# Mutating a minibinder against a GNAT family acetyltransferase

The binder covers a surface made of helices and loops on one side and strands on the other, where aromatic and aliphatic side chains lie among polar and charged ones. The target is a GNAT family acetyltransferase from Eubacteriales, possibly one domain of the full protein.

Target sequence: MRFADVGEENLSAAGYVHSESWKESHKGFCSAEFVARHTPQAQTEYLRREMAAGKRIYMLLDPHPVGIVSVWGGLIENLYVLPREQNRGYGTALLDYAVRHCEGTPTLWILNINQGAYRLYTRKGFQETGNRRQLNAQLSEIELARYGKNKEETQCGV

Starting binder, 73 residues: MDILDMSKEELKEYLREEIGIDEDLIEQYEPISANRKERRKLKEFVEKNGSKEAVSNVIIEMVFYYRTFDRRN

Here is the predicted structure of the unmutated complex.
């Protein structure tokens, strides 16, 4: 498997991955009409605006596109794996790649109901920062960060 | 008072005190509240079903829409 930077030549593939994955992750609590508006074309334009704002987007291929992730400074966003490619280690690979590209402390937000994401991130050393946004009685956004040496040792001896 | 005619501060207080919407959600809705079309949608929904849960869910979708689609239009 390999990683590629997302740019105009592969942006529509990234938009497709985002659309399929976003719709699957939100259909349990958003209306069907609202979910359906997240078409591949809409998400392609969304990702184009995100890149124009300075976010870097990466794509994982094995051998075709299977997932994406975006990084903006230390912030990881839009970590998505196509629904039918899940549970094959791609989420871990995308997260590890995003962490290596973060500036400073890697951080991200998840919905509290996304147990799979919570397990992945905590297994990879992310912890709750204590920042949270309550949206309704059952739904909140939780900030996680990976403190400490996100990589390893500094190569200091010569 | 009509939701369309409220100031931003009046609308935040209305959502907090009359409906019971969580403060964090109100803060995320505030930038959207300047959009009259979205305010009209909220007003129509509240008139139909003004429960805390129903209004919260509509506002959550508005916030998610703003993040994805309507950033400057």
């Amino acid at each position: 498997m390999r990683f590629a930077d997302v740019g105009e030549e592969n942006l529509s593939a990234a938009g497709y991955v985002h659309s399929e994955s976003w719709k699957e992750s939100h259909k349990g609590f958003c209306s069907a009409e609202f979910v359906a508006r997240h078409t591949p074309q809409a998400q392609t334009e969304y990702l184009r605006r995100e890149m124009a704002a300075g976010k870097r987007i990466y794509m994982l291929l094995d051998p075709h596109p299977v997932g994406i992730v975006s990084v903006w400074g230390g912030l990881i966003e839009n970590l998505y794996v196509l629904p039918r490619e899940q549970n094959r280690g791609y989420g871990t690979a995308l997260l590890d790649y995003a962490v290596r590209h973060c500036e400073g402390t890697p951080t991200l937000w998840i919905l509290n109901i996304n147990q799979g994401a919570y397990r992945l991130y905590t297994r990879k050393g992310f912890q709750e920062t204590g920042n949270r946004r309550q949206l309704n009685a059952q739904l909140s956004e939780i900030e996680l960060a990976r403190y400490g040496k996100n990589k390893e040792e500094t190569q200091c001896g010569v | 008072m009509d939701i369309l005619d409220m100031s931003k501060e009046e609308l935040k207080e209305y959502l907090r005190e009359e409906i019971g919407i969580d403060e964090d959600l109100i803060e995320q809705y505030e930038p959207i509240s300047a959009n009259r079309k979205e305010r009209r949608k909220l007003k129509e929904f509240v008139e139909k079903n003004g429960s805390k849960e129903a209004v919260s869910n509509v506002i959550i979708e508005m916030v998610f829409y703003y993040r994805t689609f309507d950033r400057r239009n």

Every structure here is computed, and each change in binding is a model's judgment of the interface, not a measurement.

At the start, the binder's helix 2 lies against the target strand carrying Arg133, Gln134 and Leu135. Helix 4 spans target Leu135 and Phe34, and the loop after it reaches target His38 and Tyr46. All mutations are in the binder, and each trial is compared with the best design so far.

## Trial 1: L25M

Leu25, in helix 2, packs against target Leu135. With methionine there, predicted binding is reduced, and the binder has no reliable placement. A flexible, unbranched side chain may fit this hydrophobic contact less snugly than leucine.

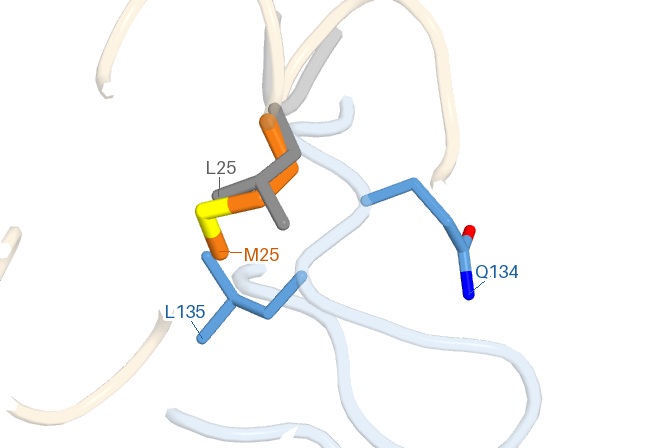
L25M beside target Gln134 and Leu135, with the old side chain in gray, the new one in orange and target residues in blue. The close-ups each come from a single predicted structure, whose polar contacts are dashed; the text counts only contacts that most of the models share.

## Trial 2: I60S + E61S + F64L

All three sit in helix 4. Ile60 touches target Leu135, Asn136 and Leu139, while Glu61 hydrogen-bonds to target Ser31 and rests on Phe34. Phe64 nestles among target His26, Phe29, Cys30, Phe34 and Leu135.

Predicted binding is greatly reduced, and the pose becomes uncertain. Shrinking all three probably costs both hydrophobic packing and polar anchoring, though their shares cannot be separated.

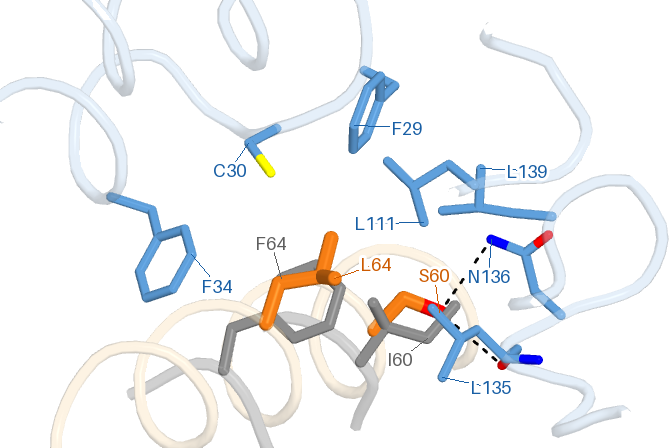
F64L and I60S with target Phe29, Cys30, Phe34, Leu135 and Leu139.

## Trial 3: D22F + D24S + I60V

Asp22, in a loop, touches target Gln134. Asp24, in helix 2, contacts target Arg133 and Gln134 and hydrogen-bonds to the latter's backbone. Ile60 rests on target Leu135, Asn136 and Leu139.

The combination improves predicted binding and is carried forward. Phe22 spreads across target Gln134, Asn136 and Ala137, Ser24 keeps the backbone hydrogen bond, and Val60 packs only on Leu135. The ring's broader coverage may help, but no mutation is isolated.

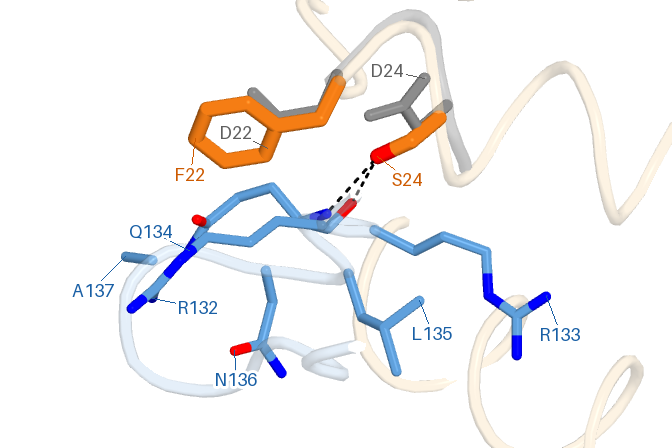
D22F and D24S beside target Arg133, Gln134, Asn136 and Ala137.

## Trial 4: Q28L

Gln28, in helix 2, now only grazes target Arg133, Leu135 and Glu141. Predicted binding is improved with leucine, which stays in the design.

Leu28 packs against target Arg133, although Ser24 loses its hydrogen bond to the Gln134 backbone. Arginine has a hydrocarbon stem beneath its charged tip, which plausibly suits a nonpolar neighbor.

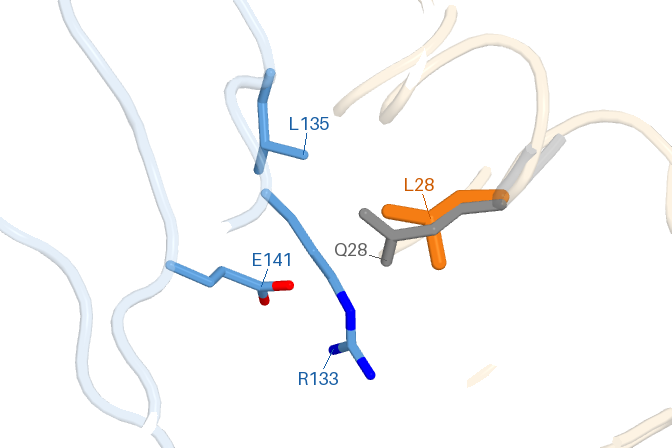
Q28L with target Arg133, Leu135 and Glu141.

## Trial 5: F22E + E61H

Phe22 lies on target Gln134 and Asn136, and Glu61 bonds to both the side chain and backbone of target Ser31. The pair sharply reduces predicted binding, leaving no dependable pose. Glutamate lacks phenylalanine's flat face and histidine lacks glutamate's carboxylate, so either change could be responsible.

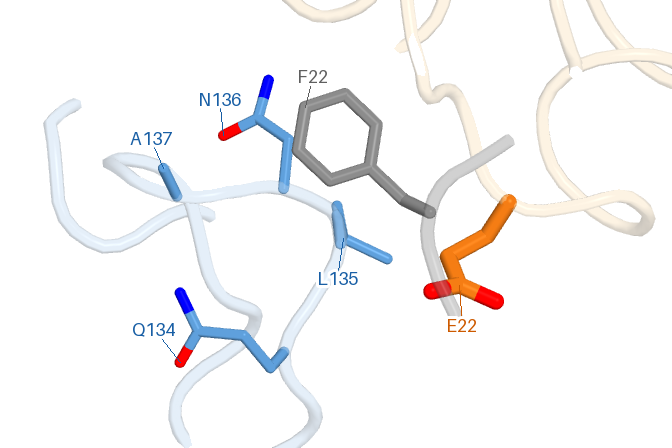
F22E near target Gln134, Asn136 and Ala137.

## Trial 6: F22Y + R67D + F69E

Phe22 covers target Gln134 and Asn136. Arg67, in helix 4, forms a salt bridge with target Glu141 while lying near the like-charged Arg133. Phe69, in the following loop, touches target His38 and Ala42.

Predicted binding is much reduced, and the model cannot settle the binder's position. Aspartate would face Glu141 with the same charge, a plausible cause, though the other mutations may contribute.

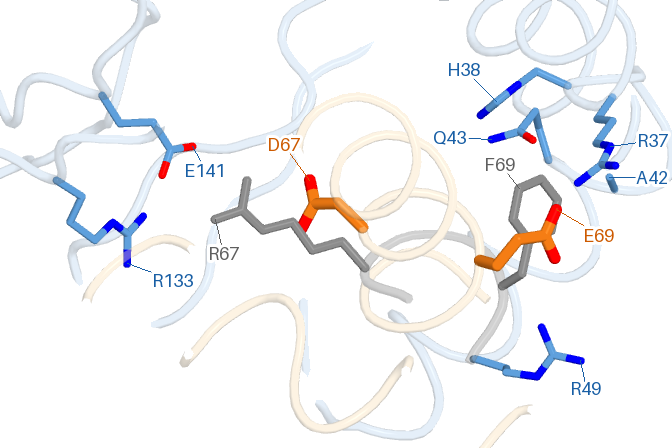
F69E and R67D with target His38, Ala42, Arg133 and Glu141.

## Trial 7: R36K + Y65G

Arg36, in helix 3, has no lasting target contact, while Tyr65, in helix 4, packs on target Phe34. Predicted binding improves, and both mutations are kept.

Lys36 makes no steady contact either, Gly65 only brushes target Phe34, and Phe64 loses its packing on target Phe29. These contacts do not explain the gain, but the tyrosine ring appears dispensable.

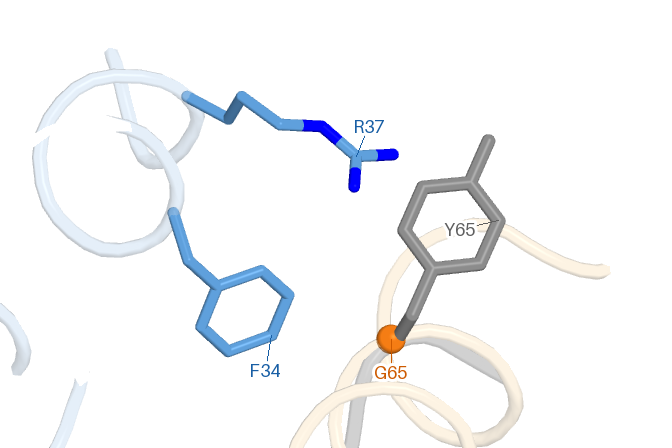
Y65G beside target Phe34 and Arg37.

## Trial 8: S24W + F69S + D70L

Ser24 sits against target Arg133 and Gln134, Phe69 now rests on target Arg37 and His38, and neighboring Asp70 has no steady partner. A large reduction in predicted binding follows, with no trustworthy pose. Tryptophan may crowd the strand, or the altered loop may fit poorly.

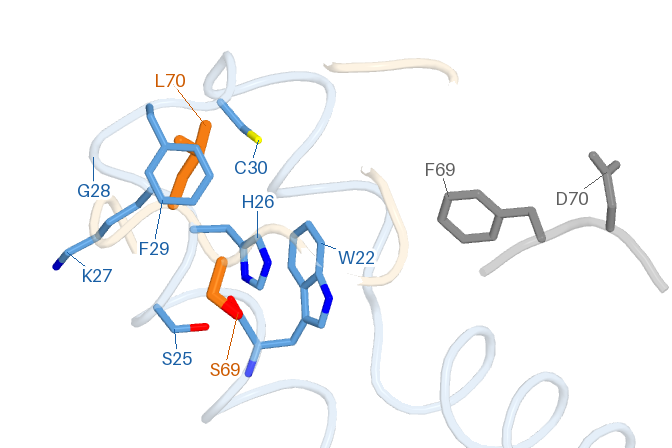
F69S and D70L, overlaid on the earlier design's pose, with target Trp22, His26 and Phe29.

## Trial 9: F69G + D70G

Phe69 packs on target Arg37 and His38, while Asp70 holds no regular contact. With glycine at both, predicted binding is strongly reduced.

The binder shifts. Gly69 skims target His38, Gln43 and Tyr46, and Gly70 skims Tyr46. Ser24 regains its bond to target Gln134, but Thr68 loses its backbone hydrogen bond to target Arg49. In this design, the loop seems to give up packing without finding a firm replacement.

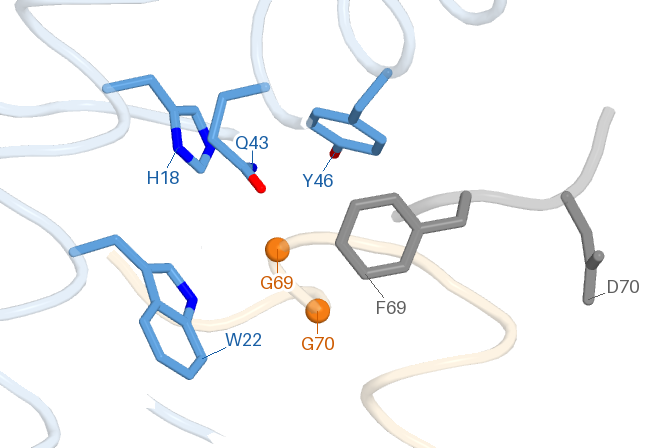
F69G and D70G, with the old binder overlaid on the new pose, near target Trp22, Gln43 and Tyr46.

## Trial 10: L28K + E61D

Leu28 leans on target Arg133, and Glu61 contacts target Ser31 and Phe34. Predicted binding is heavily reduced, and no clear pose emerges. Lysine could repel Arg133, while aspartate keeps the charge of Glu61 but may be too short to reach Ser31.

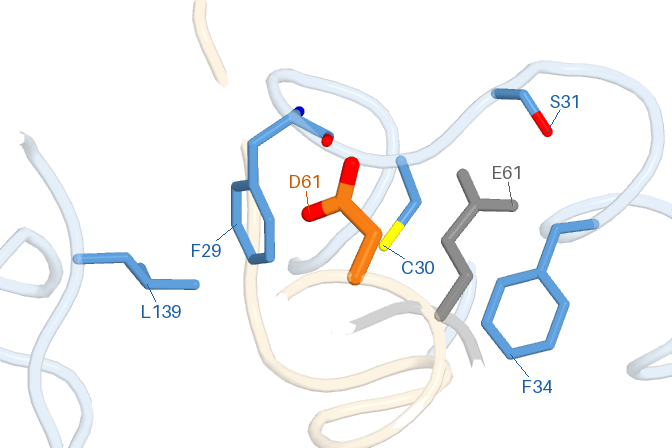
E61D, overlaid on the earlier design's pose, with target Cys30, Ser31 and Phe34.

## Trial 11: L25Y + E61F + N73H

Leu25 meets target Leu135, Glu61 bonds to target Ser31, and the terminal Asn73 lightly touches target Trp72. These changes greatly reduce predicted binding and leave the placement in doubt. Phenylalanine's side chain cannot hydrogen-bond to Ser31, and tyrosine may be too bulky beside Leu135.

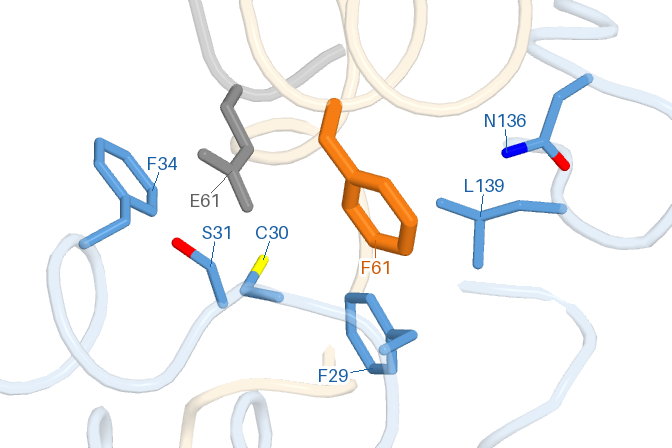
E61F, overlaid on the earlier design's pose, with target Phe29, Ser31 and Phe34.

## Trial 12: L28A + E61W + N73M

Leu28 packs on target Arg133, Glu61 engages target Ser31 and Phe34, and Asn73 grazes target Trp72. Predicted binding is reduced by a wide margin, with the pose unresolved. Alanine likely offers Arg133 too little surface, and tryptophan cannot accept hydrogen bonds as a carboxylate does.

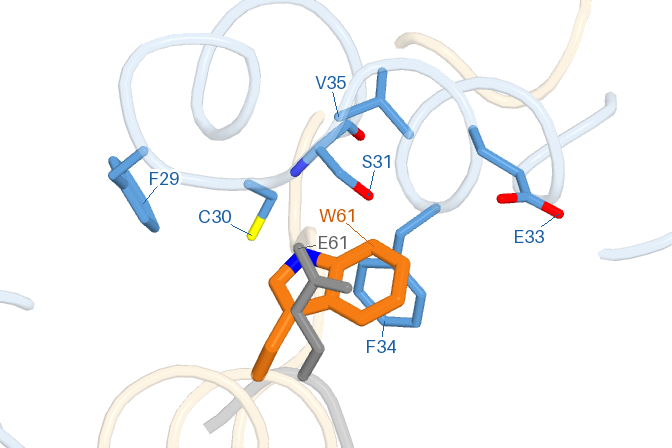
E61W, overlaid on the earlier design's pose, with target Ser31, Glu33 and Phe34.

## Trial 13: F22Y + L25V + E61H

Phe22 and Leu25 cover target Gln134, Leu135 and Asn136, while Glu61 holds target Ser31. The result is a steep reduction in predicted binding and no convincing pose. Valine may fall short of Leu135, and histidine recurs from trial 5, but neither is tested alone.

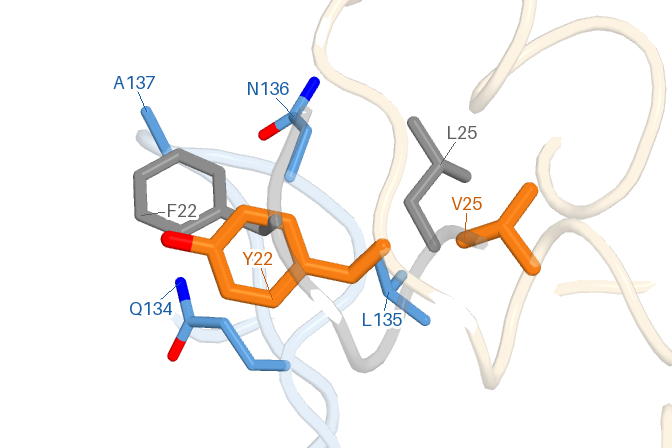
F22Y and L25V with target Gln134, Leu135 and Asn136.

## Trial 14: E13K + F22Y + D70G

Glu13, in helix 1, and Asp70 lack steady target contacts, while Phe22 packs on target Gln134 and Asn136. Predicted binding is essentially unchanged, so the best design so far stands.

Tyr22 makes the same contacts as phenylalanine, Lys13 and Gly70 make no lasting ones, and Phe64 regains target Phe29. Tyrosine appears tolerated, which points toward the other mutations in trials 6 and 13.

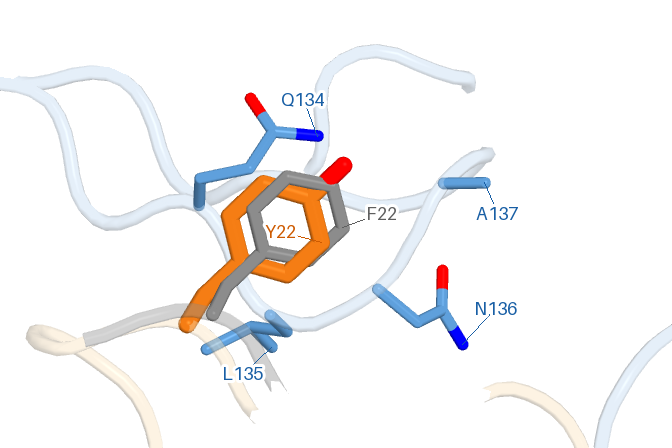
F22Y beside target Gln134, Asn136 and Ala137.

## Trial 15: F45E + F69G + D70G

Phe45, in helix 3, and Asp70 have no steady target partners, while Phe69 rests on target Arg37 and His38. Predicted binding is improved, and all three mutations are carried forward.

The backbones of Arg67, Gly69 and Gly70 now hydrogen-bond to target Tyr46, Gln43 and Arg37, respectively. Thr68 gives up target Tyr46 and Arg49, packs on Trp22 and hydrogen-bonds to His38. Glycine's flexibility probably lets the backbone approach these groups.

Only F45E separates this variant from trial 9, so it is decisive alongside the glycines. Glu45 makes no steady target contact, and its effect is presumably indirect.

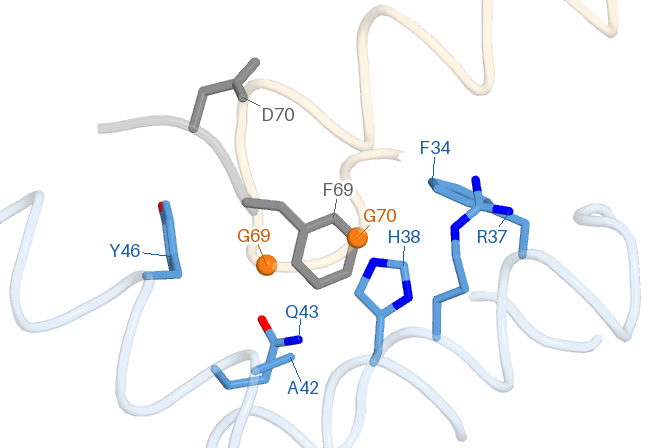
F69G and D70G, with the old binder overlaid on the new pose, near target Arg37, His38, Gln43 and Tyr46.

## Trial 16: F22Y + L28T + R71S

Phe22 covers target Gln134 and Asn136, Leu28 packs on target Arg133, and Arg71 lies in the terminal loop near the like-charged target Arg49. Predicted binding is markedly reduced.

Tyr22 keeps its contacts, but Thr28 only skims target Arg133, and Ser71 brushes target Phe34 and Arg37. Ser24 trades packing on target Gln134 for a hydrogen bond to its backbone. Thr68 loses packing on target His38, and Gly69 its bond to Gln43. Given trial 14, L28T and R71S are the likelier causes.

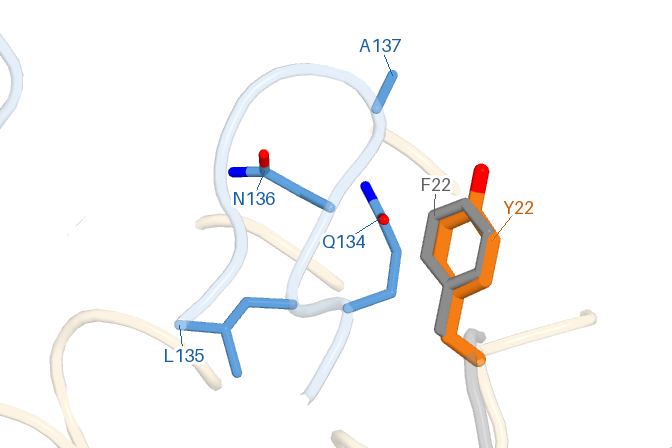
F22Y with target Gln134, Leu135 and Asn136.

## The resulting design

The best design overall comes from trial 15 and carries D22F + D24S + Q28L + R36K + F45E + I60V + Y65G + F69G + D70G. Its predicted binding is greatly improved over the start, and its interface is modelled with confidence.

Final sequence: MDILDMSKEELKEYLREEIGIFESLIELYEPISANKKERRKLKEEVEKNGSKEAVSNVIVEMVFGYRTGGRRN

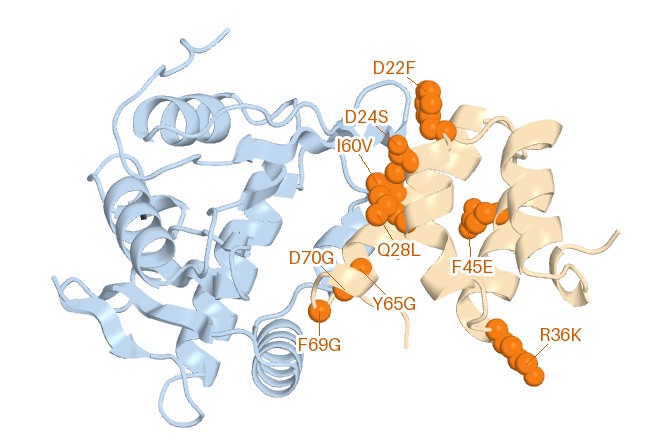
The whole final complex, with the target in pale blue, the binder in pale orange and side chains that differ from the start as orange spheres.

## What this target wants from a binder

Along the target's strand, the predictions favor nonpolar coverage: an aromatic ring at binder position 22 over Gln134 and Asn136, leucine at 28 against Arg133, and leucine at 25 and valine at 60 against Leu135. A small serine fits at 24.

In helix 4, they favor keeping Phe64 among target His26, Cys30, Phe34 and Leu135, Glu61 bonded to target Ser31, and Arg67 paired with target Glu141. Asn57 retains its hydrogen bond to target Asn136, and position 65 needs no ring. In the following loop, they favor Thr68 at target Trp22 and His38, with glycines at 69 and 70 bonding to target Gln43 and Arg37.

The predictions argue against using those two glycines without Glu45, and against methionine at 25. Variants that replace Glu61, shrink Phe64, reverse the charge of Arg67, or put a small or charged residue at 28 also fare poorly, though each carries other mutations that may share the blame.